# Shaping an antibody interface against a single-strand DNA-binding protein

The target is a single-strand DNA-binding protein from Micrococcales, or possibly one domain of it: MSAPAPAEAPPDLNEVRLVGRVSGEPAERVLPSGDPIVTLRVVVRRKASTARRNAAPVDTIDVACFSATTRRRAAALTADTVVEVEGSLRRRFFRTAQGAASRYEVEAASVRRVKG

The starting binder is an antibody Fv: VH: QVQLVQSGAEVKKPGASVKVSCKAFGYTFTAYAMHWVRQAPGQGLEWVGWILGYSGKTNYAQKFQGRVTMTRDTSISTAYMELSRLRSDDTAVYYCARISGFDPDSGIWGQGTMVTVSS VL: DIQMTQSPSSVSASVGDRVTIACRASESVDSFLNWYQQRPGKAPQLLIYAADNLQSGVPSRFSGSGSGTDFTLTINSLQPEDFATYYCQQLGALPLTFGGGTKLEIK

In silico complex, binder last:
């Protein structure tokens, strides 16, 4: 047996935390599985110090809520409500007329209003 | 303590209809879909359809379109599946199940209801 | 319809063996794939949801892997109660479809 490695490899990590404003209204949908989901968009402003010339001043992040708790909380939100979302970054694949495509979204573990 | 309890076995003649009930205990019935799955003797599992607990919206496998009707009564947390114009190859155990593609609290199945169609 | 091809259709194994069961979808189902165990005369029981998440109460000797079209259920160190039929089910597209099943028998 060779000598053990001097350091343990780090575990995988996929954590996202966002604070921003809800854009539009949350959307309720039903997946093919019969699972209800709630989706929303969260607008996060870029700081002036990180803004690049000709870059958009915001990022609009898609958020998907699968659990009963996160669905209920998300469905109660209205446009311009400030929220905190914690979750993980997920890549979704789907088919288009041009073939396979993908997009990224945050799968929410928690969604809560932030006192504005 | 979450469970699904189905109605008892049925024997039917070809051309008749059968209505199987599935009563839910221990969870919020209206928050989830109820699935119906059947299994002919010695065969695999076949999805029949689902009904949403809150809205009552349904989706059926095309094979059953026009012959199956799924309903529910939210006041007693009960789902129903009715299959009409029965034929011998409808002989099967019919299960109700709370199935989800991602919910860790899913995967609850009823005990099954045997439906036998014979002349 | 998305066809689910499950292999092998049957397998003989001994207590303590490691068994791998495969499930292949004709089109991508992302991670919307469940695994079930069914003992004779009993209702199916959920083992794995969303391809690789172990259901509460299921022994850790069960594991799932895969995404897209190719999925695997692995059972480490078979126990007497594991001799049953196993099914995969895709939940990514209507109509929902099951694999044909894999019967696991004691040698």
């Amino acid at each position: 047996m060779s000598a053990p490695a001097p350091a343990e490899a780090p575990p995988d990590l996929n954590e996202v935390r966002l604070v921003g404003r809800v854009s539009g209204e949350p959307a309720e949908r039903v997946l093919p599985s019969g699972d209800p989901i709630v989706t929303l968009r969260v607008v996060v402003r870029r700081k002036a110090s990180t803004a690049r010339r000709n870059a958009a001043p915001v990022d609009t992040i898609d958020v998907a809520c699968f659990s009963a708790t996160t669905r209920r909380r998300a469905a109660a939100l209205t446009a311009d409500t400030v929220v905190e979302v914690e979750g993980s970054l997920r890549r979704r694949f789907f088919r288009t007329a041009q073939g396979a495509a993908s997009r990224y979204e945050v799968e929410a573990a928690s969604v809560r209003r932030v006192k504005g | 303590q979450v469970q699904l309890v189905q109605s008892g076995a049925e024997v039917k003649k070809p051309g008749a209809s059968v209505k199987v009930s599935c009563k839910a205990f221990g969870y919020t019935f209206t928050a989830y879909a109820m699935h119906w799955v059947r299994q002919a003797p010695g065969q695999g599992l076949e999805w029949v359809g689902w009904i949403l607990g809150y809205s009552g919206k349904t989706n059926y496998a095309q094979k059953f379109q026009g012959r199956v009707t799924m309903t529910r009564d939210t006041s007693i947390s009960t789902a129903y599946m009715e299959l009409s114009r029965l034929r011998s190859d409808d002989t099967a155990v019919y299960y109700c199940a709370r199935i989800s593609g991602f919910d860790p609290d899913s995967g609850i199945w009823g005990q099954g209801t045997m439906v036998t169609v014979s002349s | 319809d998305i066809q689910m091809t499950q292999s092998p259709s049957s397998v003989s194994a001994s207590v303590g063996d490691r068994v791998t069961i495969a499930c292949r979808a004709s089109e991508s189902v992302d991670s919307f794939l469940n695994w079930y165990q069914q003992r004779p005369g009993k209702a199916p029981q959920l083992l794995i949801y969303a391809a690789d998440n172990l259901q509460s109460g299921v022994p850790s000797r069960f594991s799932g892997s895969g995404s897209g079209t190719d999925f695997t259920l692995t059972i480490n160190s078979l126990q007497p109660e594991d001799f049953a039929t196993y099914y995969c089910q895709q939940l990514g597209a209507l109509p929902l479809t099951f694999g044909g099943g894999t019967k696991l028998e004691i040698k």

Numbering is sequential along each chain. Binder residues are labelled heavy or light, and all others belong to the target. Every structure and change in binding described here is a computational prediction, with no measurement behind it.

The site centres on target V30 to P36, where two strands meet at a loop formed by P32 and S33. Heavy W50 lies against V30, S33 and G34 and hydrogen-bonds to the P32 backbone. Heavy A33, H35 and L52 and light L91, L94 and L96 gather around the same turn. In CDR-H3, heavy S100 and the heavy G101 backbone hydrogen-bond to target D35, while heavy F102 touches D35 and F66.

Each mutant is compared with its parent, the best design so far.

## 1. Heavy W50Y/F102W

Heavy W50Y/F102W is predicted to weaken binding, so the parent stays. The tyrosine keeps the hydrogen bond to the target P32 backbone and adds one to G34, but loses V30. The new tryptophan adds S67 to the contacts with D35 and F66. Losing the nonpolar cover on V30 may outweigh these gains, though either swap could be responsible.

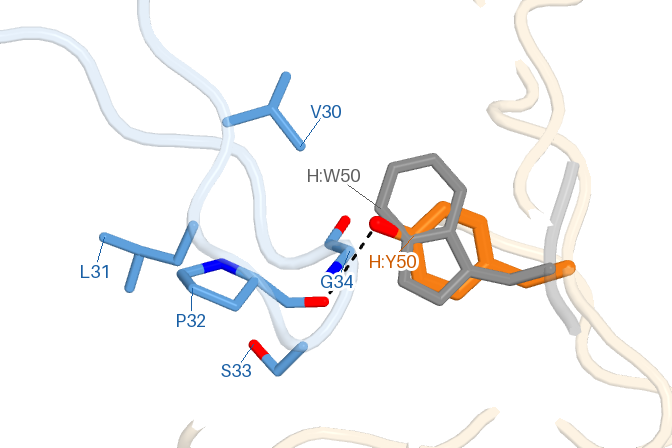
Heavy W50Y beside target V30 to G34, with the old side chain gray, the new one orange and the target blue. These views use one predicted model apiece and draw its polar contacts as dashes; some don't hold up in repeat predictions, and the text doesn't count them.

## 2. Heavy F102I/light F32Y

Heavy F102I/light F32Y is predicted to be tolerated, without a gain, and neither swap is kept. Isoleucine preserves the contacts with target D35 and F66, suggesting that a ring is unnecessary there. The tyrosine settles against target L31, which phenylalanine only grazes, and light E27 gains a salt bridge to R95, yet these additions bring no evident benefit.

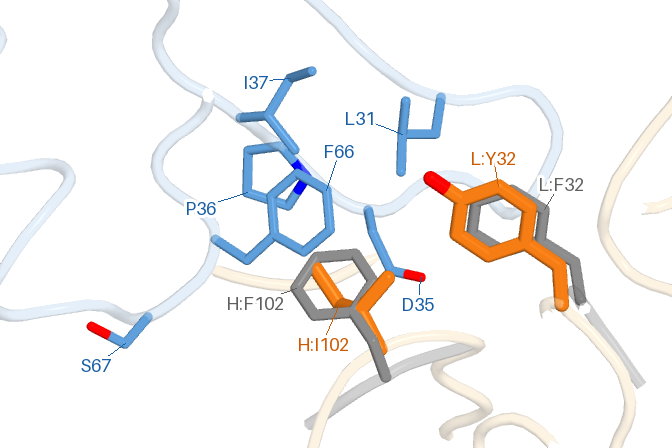
Heavy F102I and light F32Y near target L31, D35 and F66.

## 3. Heavy S100D/F102H

With heavy S100D/F102H, the antibody is less likely to bind, by the model, and the parent stands. Aspartate replaces a hydrogen bond to target D35 with a nearby like charge, a plausible source of repulsion. Histidine still meets F66 but loses D35. A new contact between light D30 and target R92 does not compensate.

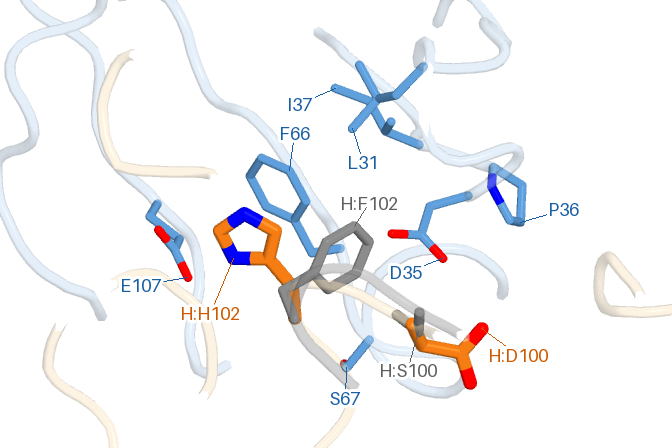
Heavy S100D/F102H around target D35, P36 and F66.

## 4. Heavy G101A/light D30Y

Heavy G101A/light D30Y is predicted to strengthen binding, and this mutant becomes the parent. Alanine keeps the backbone hydrogen bond to target D35 and may stiffen CDR-H3. In CDR-L1, aspartate only brushes target R92 and F93, whereas tyrosine rests against F93, a fitting aromatic partner. Light E27 also gains a salt bridge to R95. Either swap, or both, could account for the gain.

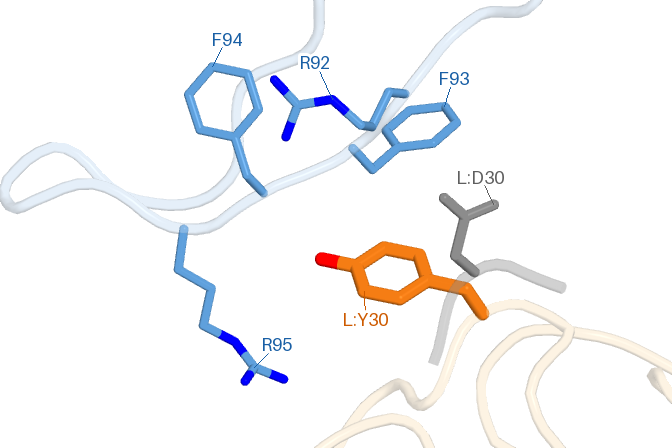
Light D30Y alongside target R92 to R95.

## 5. Heavy W50N/S100Y

Heavy W50N/S100Y is predicted to be severely damaging and is discarded. The model cannot place this mutant reliably, so only the old contacts offer clues. Asparagine is probably too small and polar to replace tryptophan over target V30, S33 and G34, and tyrosine may crowd the spot where serine bonds to D35.

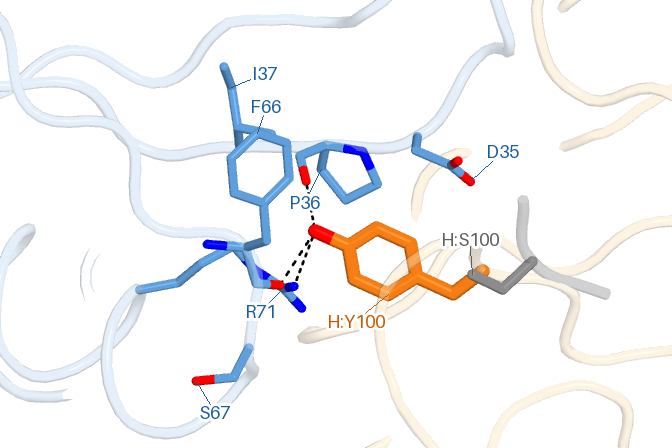
Heavy S100Y with target D35, F66 and R71.

## 6. Light Y30F/L91W

The model makes light Y30F/L91W far less likely to bind, leaving the parent in place. Phenylalanine keeps target F93 and adds target R95 and A100, tryptophan touches S33 as leucine does, and heavy F102 picks up target L31. These contacts do not explain the loss. The bulky tryptophan may fit poorly beside the turn, but its effect is not isolated.

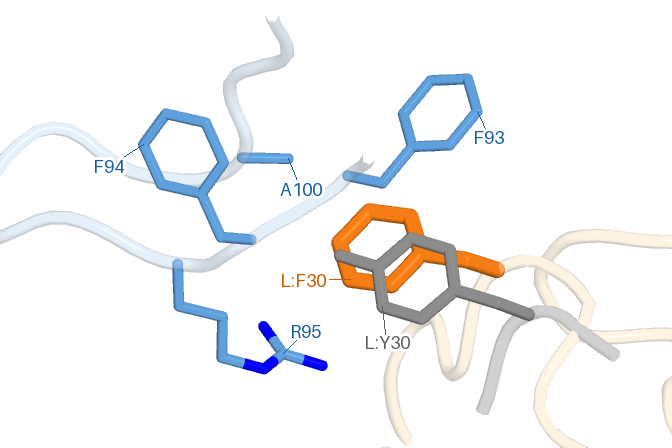
Light Y30F near target F93, R95 and A100.

## 7. Heavy F102V/D103L

Heavy F102V/D103L is predicted to be advantageous, and both swaps pass into the parent. Valine, though smaller than phenylalanine, still meets target D35 and F66. Leucine replaces an aspartate that has no lasting target contact, and it too reaches F66. Two aliphatic side chains plausibly suit this hydrophobic ring better than an aromatic and an acid do.

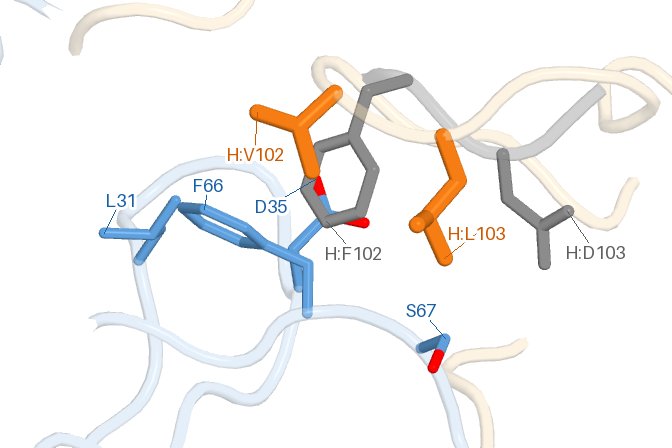
Heavy F102V/D103L beside target D35, F66 and S67.

## 8. Heavy A33V/light Y30R

Heavy A33V/light Y30R leaves predicted binding about the same, so the parent is retained. Valine sits against target G34 just as alanine does. Arginine trades the tyrosine's contacts, now target F93 and A100, for a hydrogen bond to the F93 backbone. Target R95 loses its salt bridge to light E27 and its hydrogen bond to the light S28 backbone. This part of the interface appears forgiving.

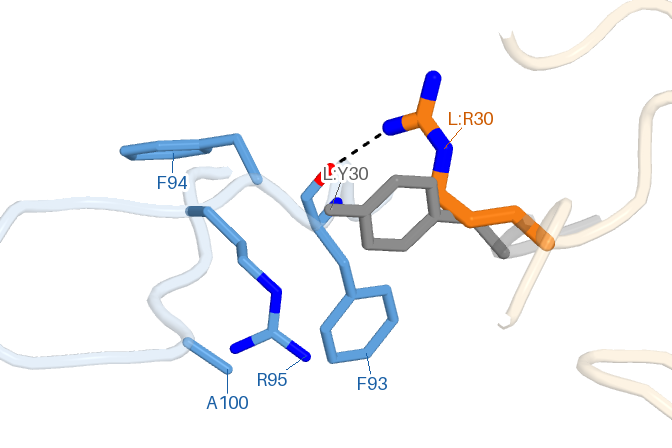
Light Y30R with target F93, R95 and A100.

## 9. Heavy A31D/light Y30G

The pair heavy A31D/light Y30G is predicted to be roughly neutral and is not carried forward. In CDR-H1, aspartate keeps alanine's backbone hydrogen bond to target R71, and adds contact with A68 and a salt bridge to R72. Glycine gives up target F93 and A100, and the bond from light S28 to R95 disappears. A gain on one side may cancel a loss on the other.

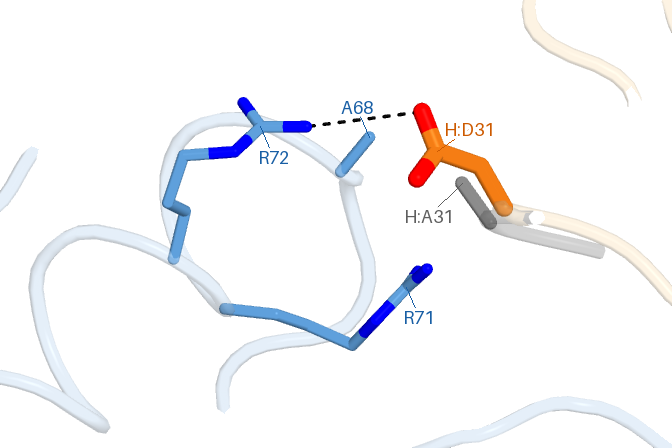
Heavy A31D next to target A68, R71 and R72.

## 10. Heavy A31D/Y54K

By the model, heavy A31D/Y54K is more likely to bind, and it takes over as parent. Aspartate again engages A68, R71 and R72 on the target helix, this time with light Y30 intact. In CDR-H2, lysine replaces a tyrosine with no persistent contact and just reaches target E28. Both swaps face opposite charges, which may explain the gain, although their shares cannot be separated.

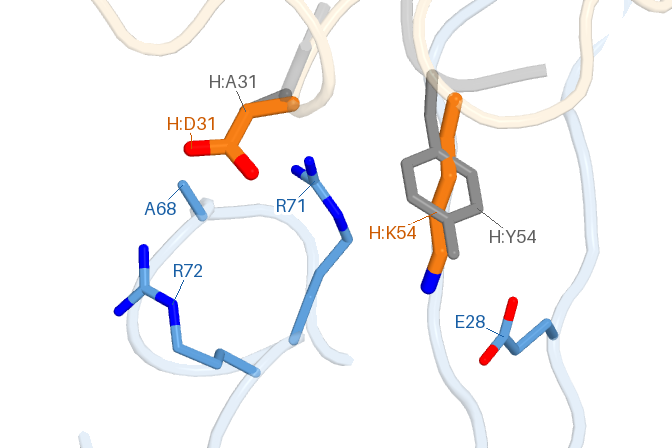
Heavy A31D/Y54K with target E28, A68, R71 and R72.

## 11. Heavy D31W/L103H

Heavy D31W/L103H is predicted to be damaging, and the parent holds. Tryptophan preserves the contact with target A68 and the backbone bond to R71, but merely leans on R72, without a salt bridge. Histidine touches S67 instead of F66. Both positions still meet the target, but apparently with less suitable chemistry.

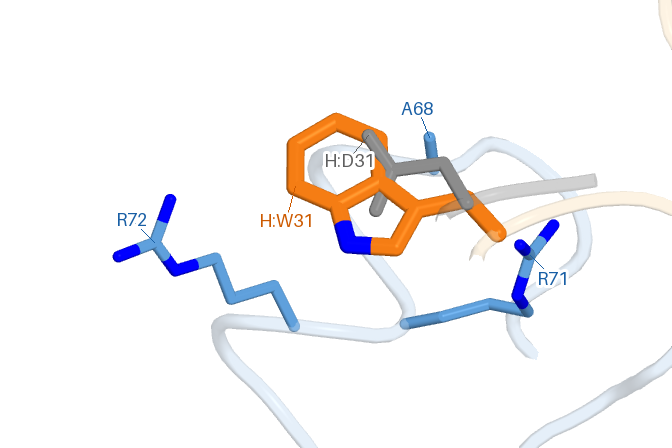
Heavy D31W beside target A68, R71 and R72.

## 12. Heavy W50E/S100K

Heavy W50E/S100K is predicted to weaken binding sharply and is set aside. No trustworthy arrangement of the complex emerges, so the new contacts are unknown. Glutamate is probably a poor substitute for the broad ring covering the target turn, and lysine is much longer than the serine that bonds to D35.

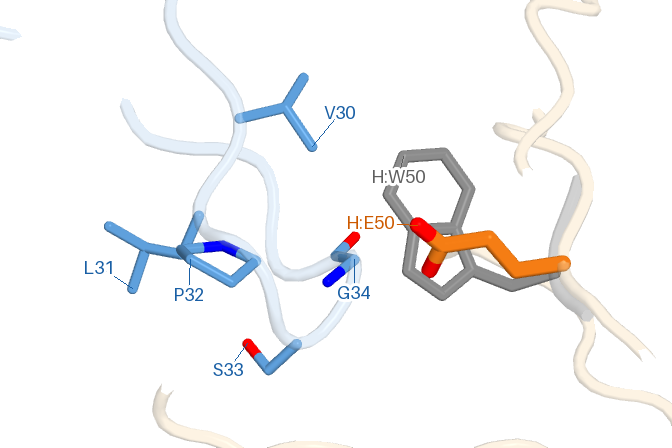
Heavy W50E, superimposed on the parent's pose, with target V30 to G34.

## 13. Heavy S100K/L103F

For heavy S100K/L103F, the model predicts weaker binding, and neither swap is adopted. Lysine lies along target D35 and bonds to the F66 backbone, but loses serine's hydrogen bond to D35 and brings its positive charge near R71. Phenylalanine contacts S67 in place of F66. Heavy K54 gains a salt bridge to target E28, and heavy V102 exchanges its packing against D35 for a backbone hydrogen bond. Repulsion and reduced cover on F66 may outweigh the new bonds.

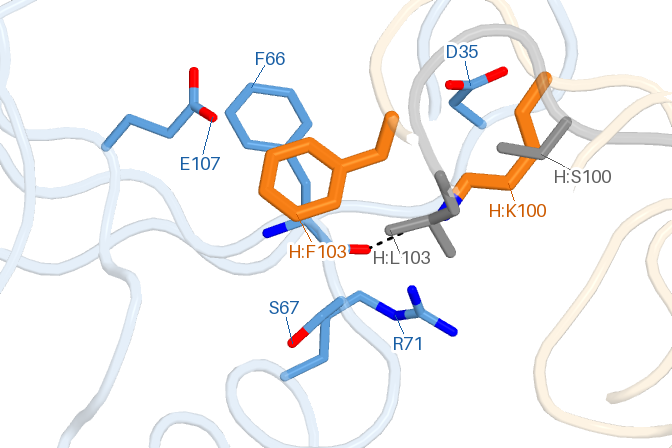
Heavy S100K/L103F among target D35, F66, S67 and R71.

## 14. Heavy W50M/K54Y

Heavy W50M/K54Y is predicted to be highly damaging, so the parent remains. Methionine touches target S33 and G34 but loses V30 and the hydrogen bond to the P32 backbone. The restored tyrosine gives up the faint contact with E28. Since earlier parents carry that tyrosine, losing tryptophan is probably the larger cost.

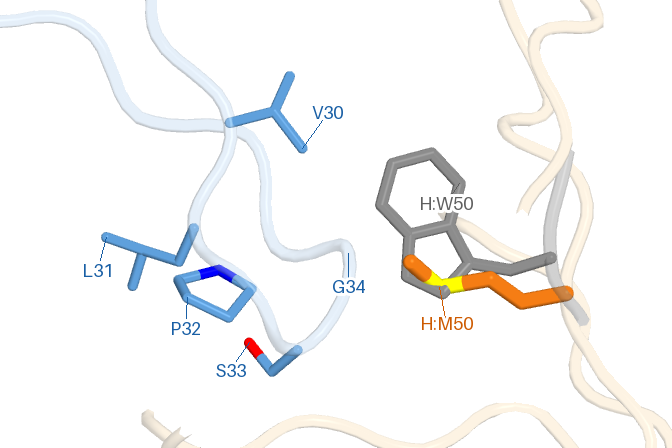
Heavy W50M alongside target V30 to G34.

## The resulting design

The best design overall is mutant 10, which carries heavy A31D/Y54K/G101A/F102V/D103L and light D30Y. By the model, it is far more likely to bind than the starting antibody, and its interface is predicted with confidence.

Its sequence is: VH: QVQLVQSGAEVKKPGASVKVSCKAFGYTFTDYAMHWVRQAPGQGLEWVGWILGKSGKTNYAQKFQGRVTMTRDTSISTAYMELSRLRSDDTAVYYCARISAVLPDSGIWGQGTMVTVSS VL: DIQMTQSPSSVSASVGDRVTIACRASESVYSFLNWYQQRPGKAPQLLIYAADNLQSGVPSRFSGSGSGTDFTLTINSLQPEDFATYYCQQLGALPLTFGGGTKLEIK

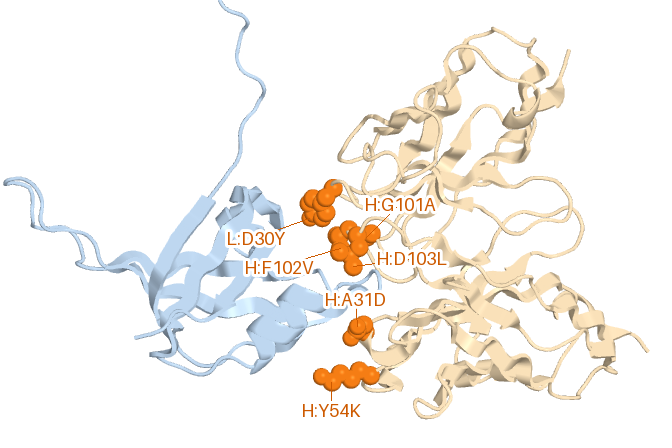
The whole final complex, with the target pale blue, the binder pale orange and side chains that differ from the start as orange spheres.

## What this target wants from a binder

The predictions favor a close grip on the target turn, with tryptophan at heavy 50 supplying both broad cover and a hydrogen bond. Heavy H35 and L52 and light L91, L94 and L96 complete that grip, along with alanine or valine at heavy 33. Beside target D35, they favor a small, neutral hydrogen-bond donor, serine, at heavy 100, supported by the backbone of heavy 101.

Around this core, the preferred design places aliphatic side chains at heavy 102 and 103 against target F66, an acid at heavy 31 facing R72, and lysine at heavy 54 near E28. Tyrosine at light 30 suits target F93, though that position seems more permissive.

Because the swaps come in pairs, these preferences are inferences. With that caution, the predictions argue against replacing heavy W50, putting charge or bulk at heavy 100, using rings at heavy 103 that stray from F66, giving up the R72 salt bridge and, more tentatively, enlarging light L91.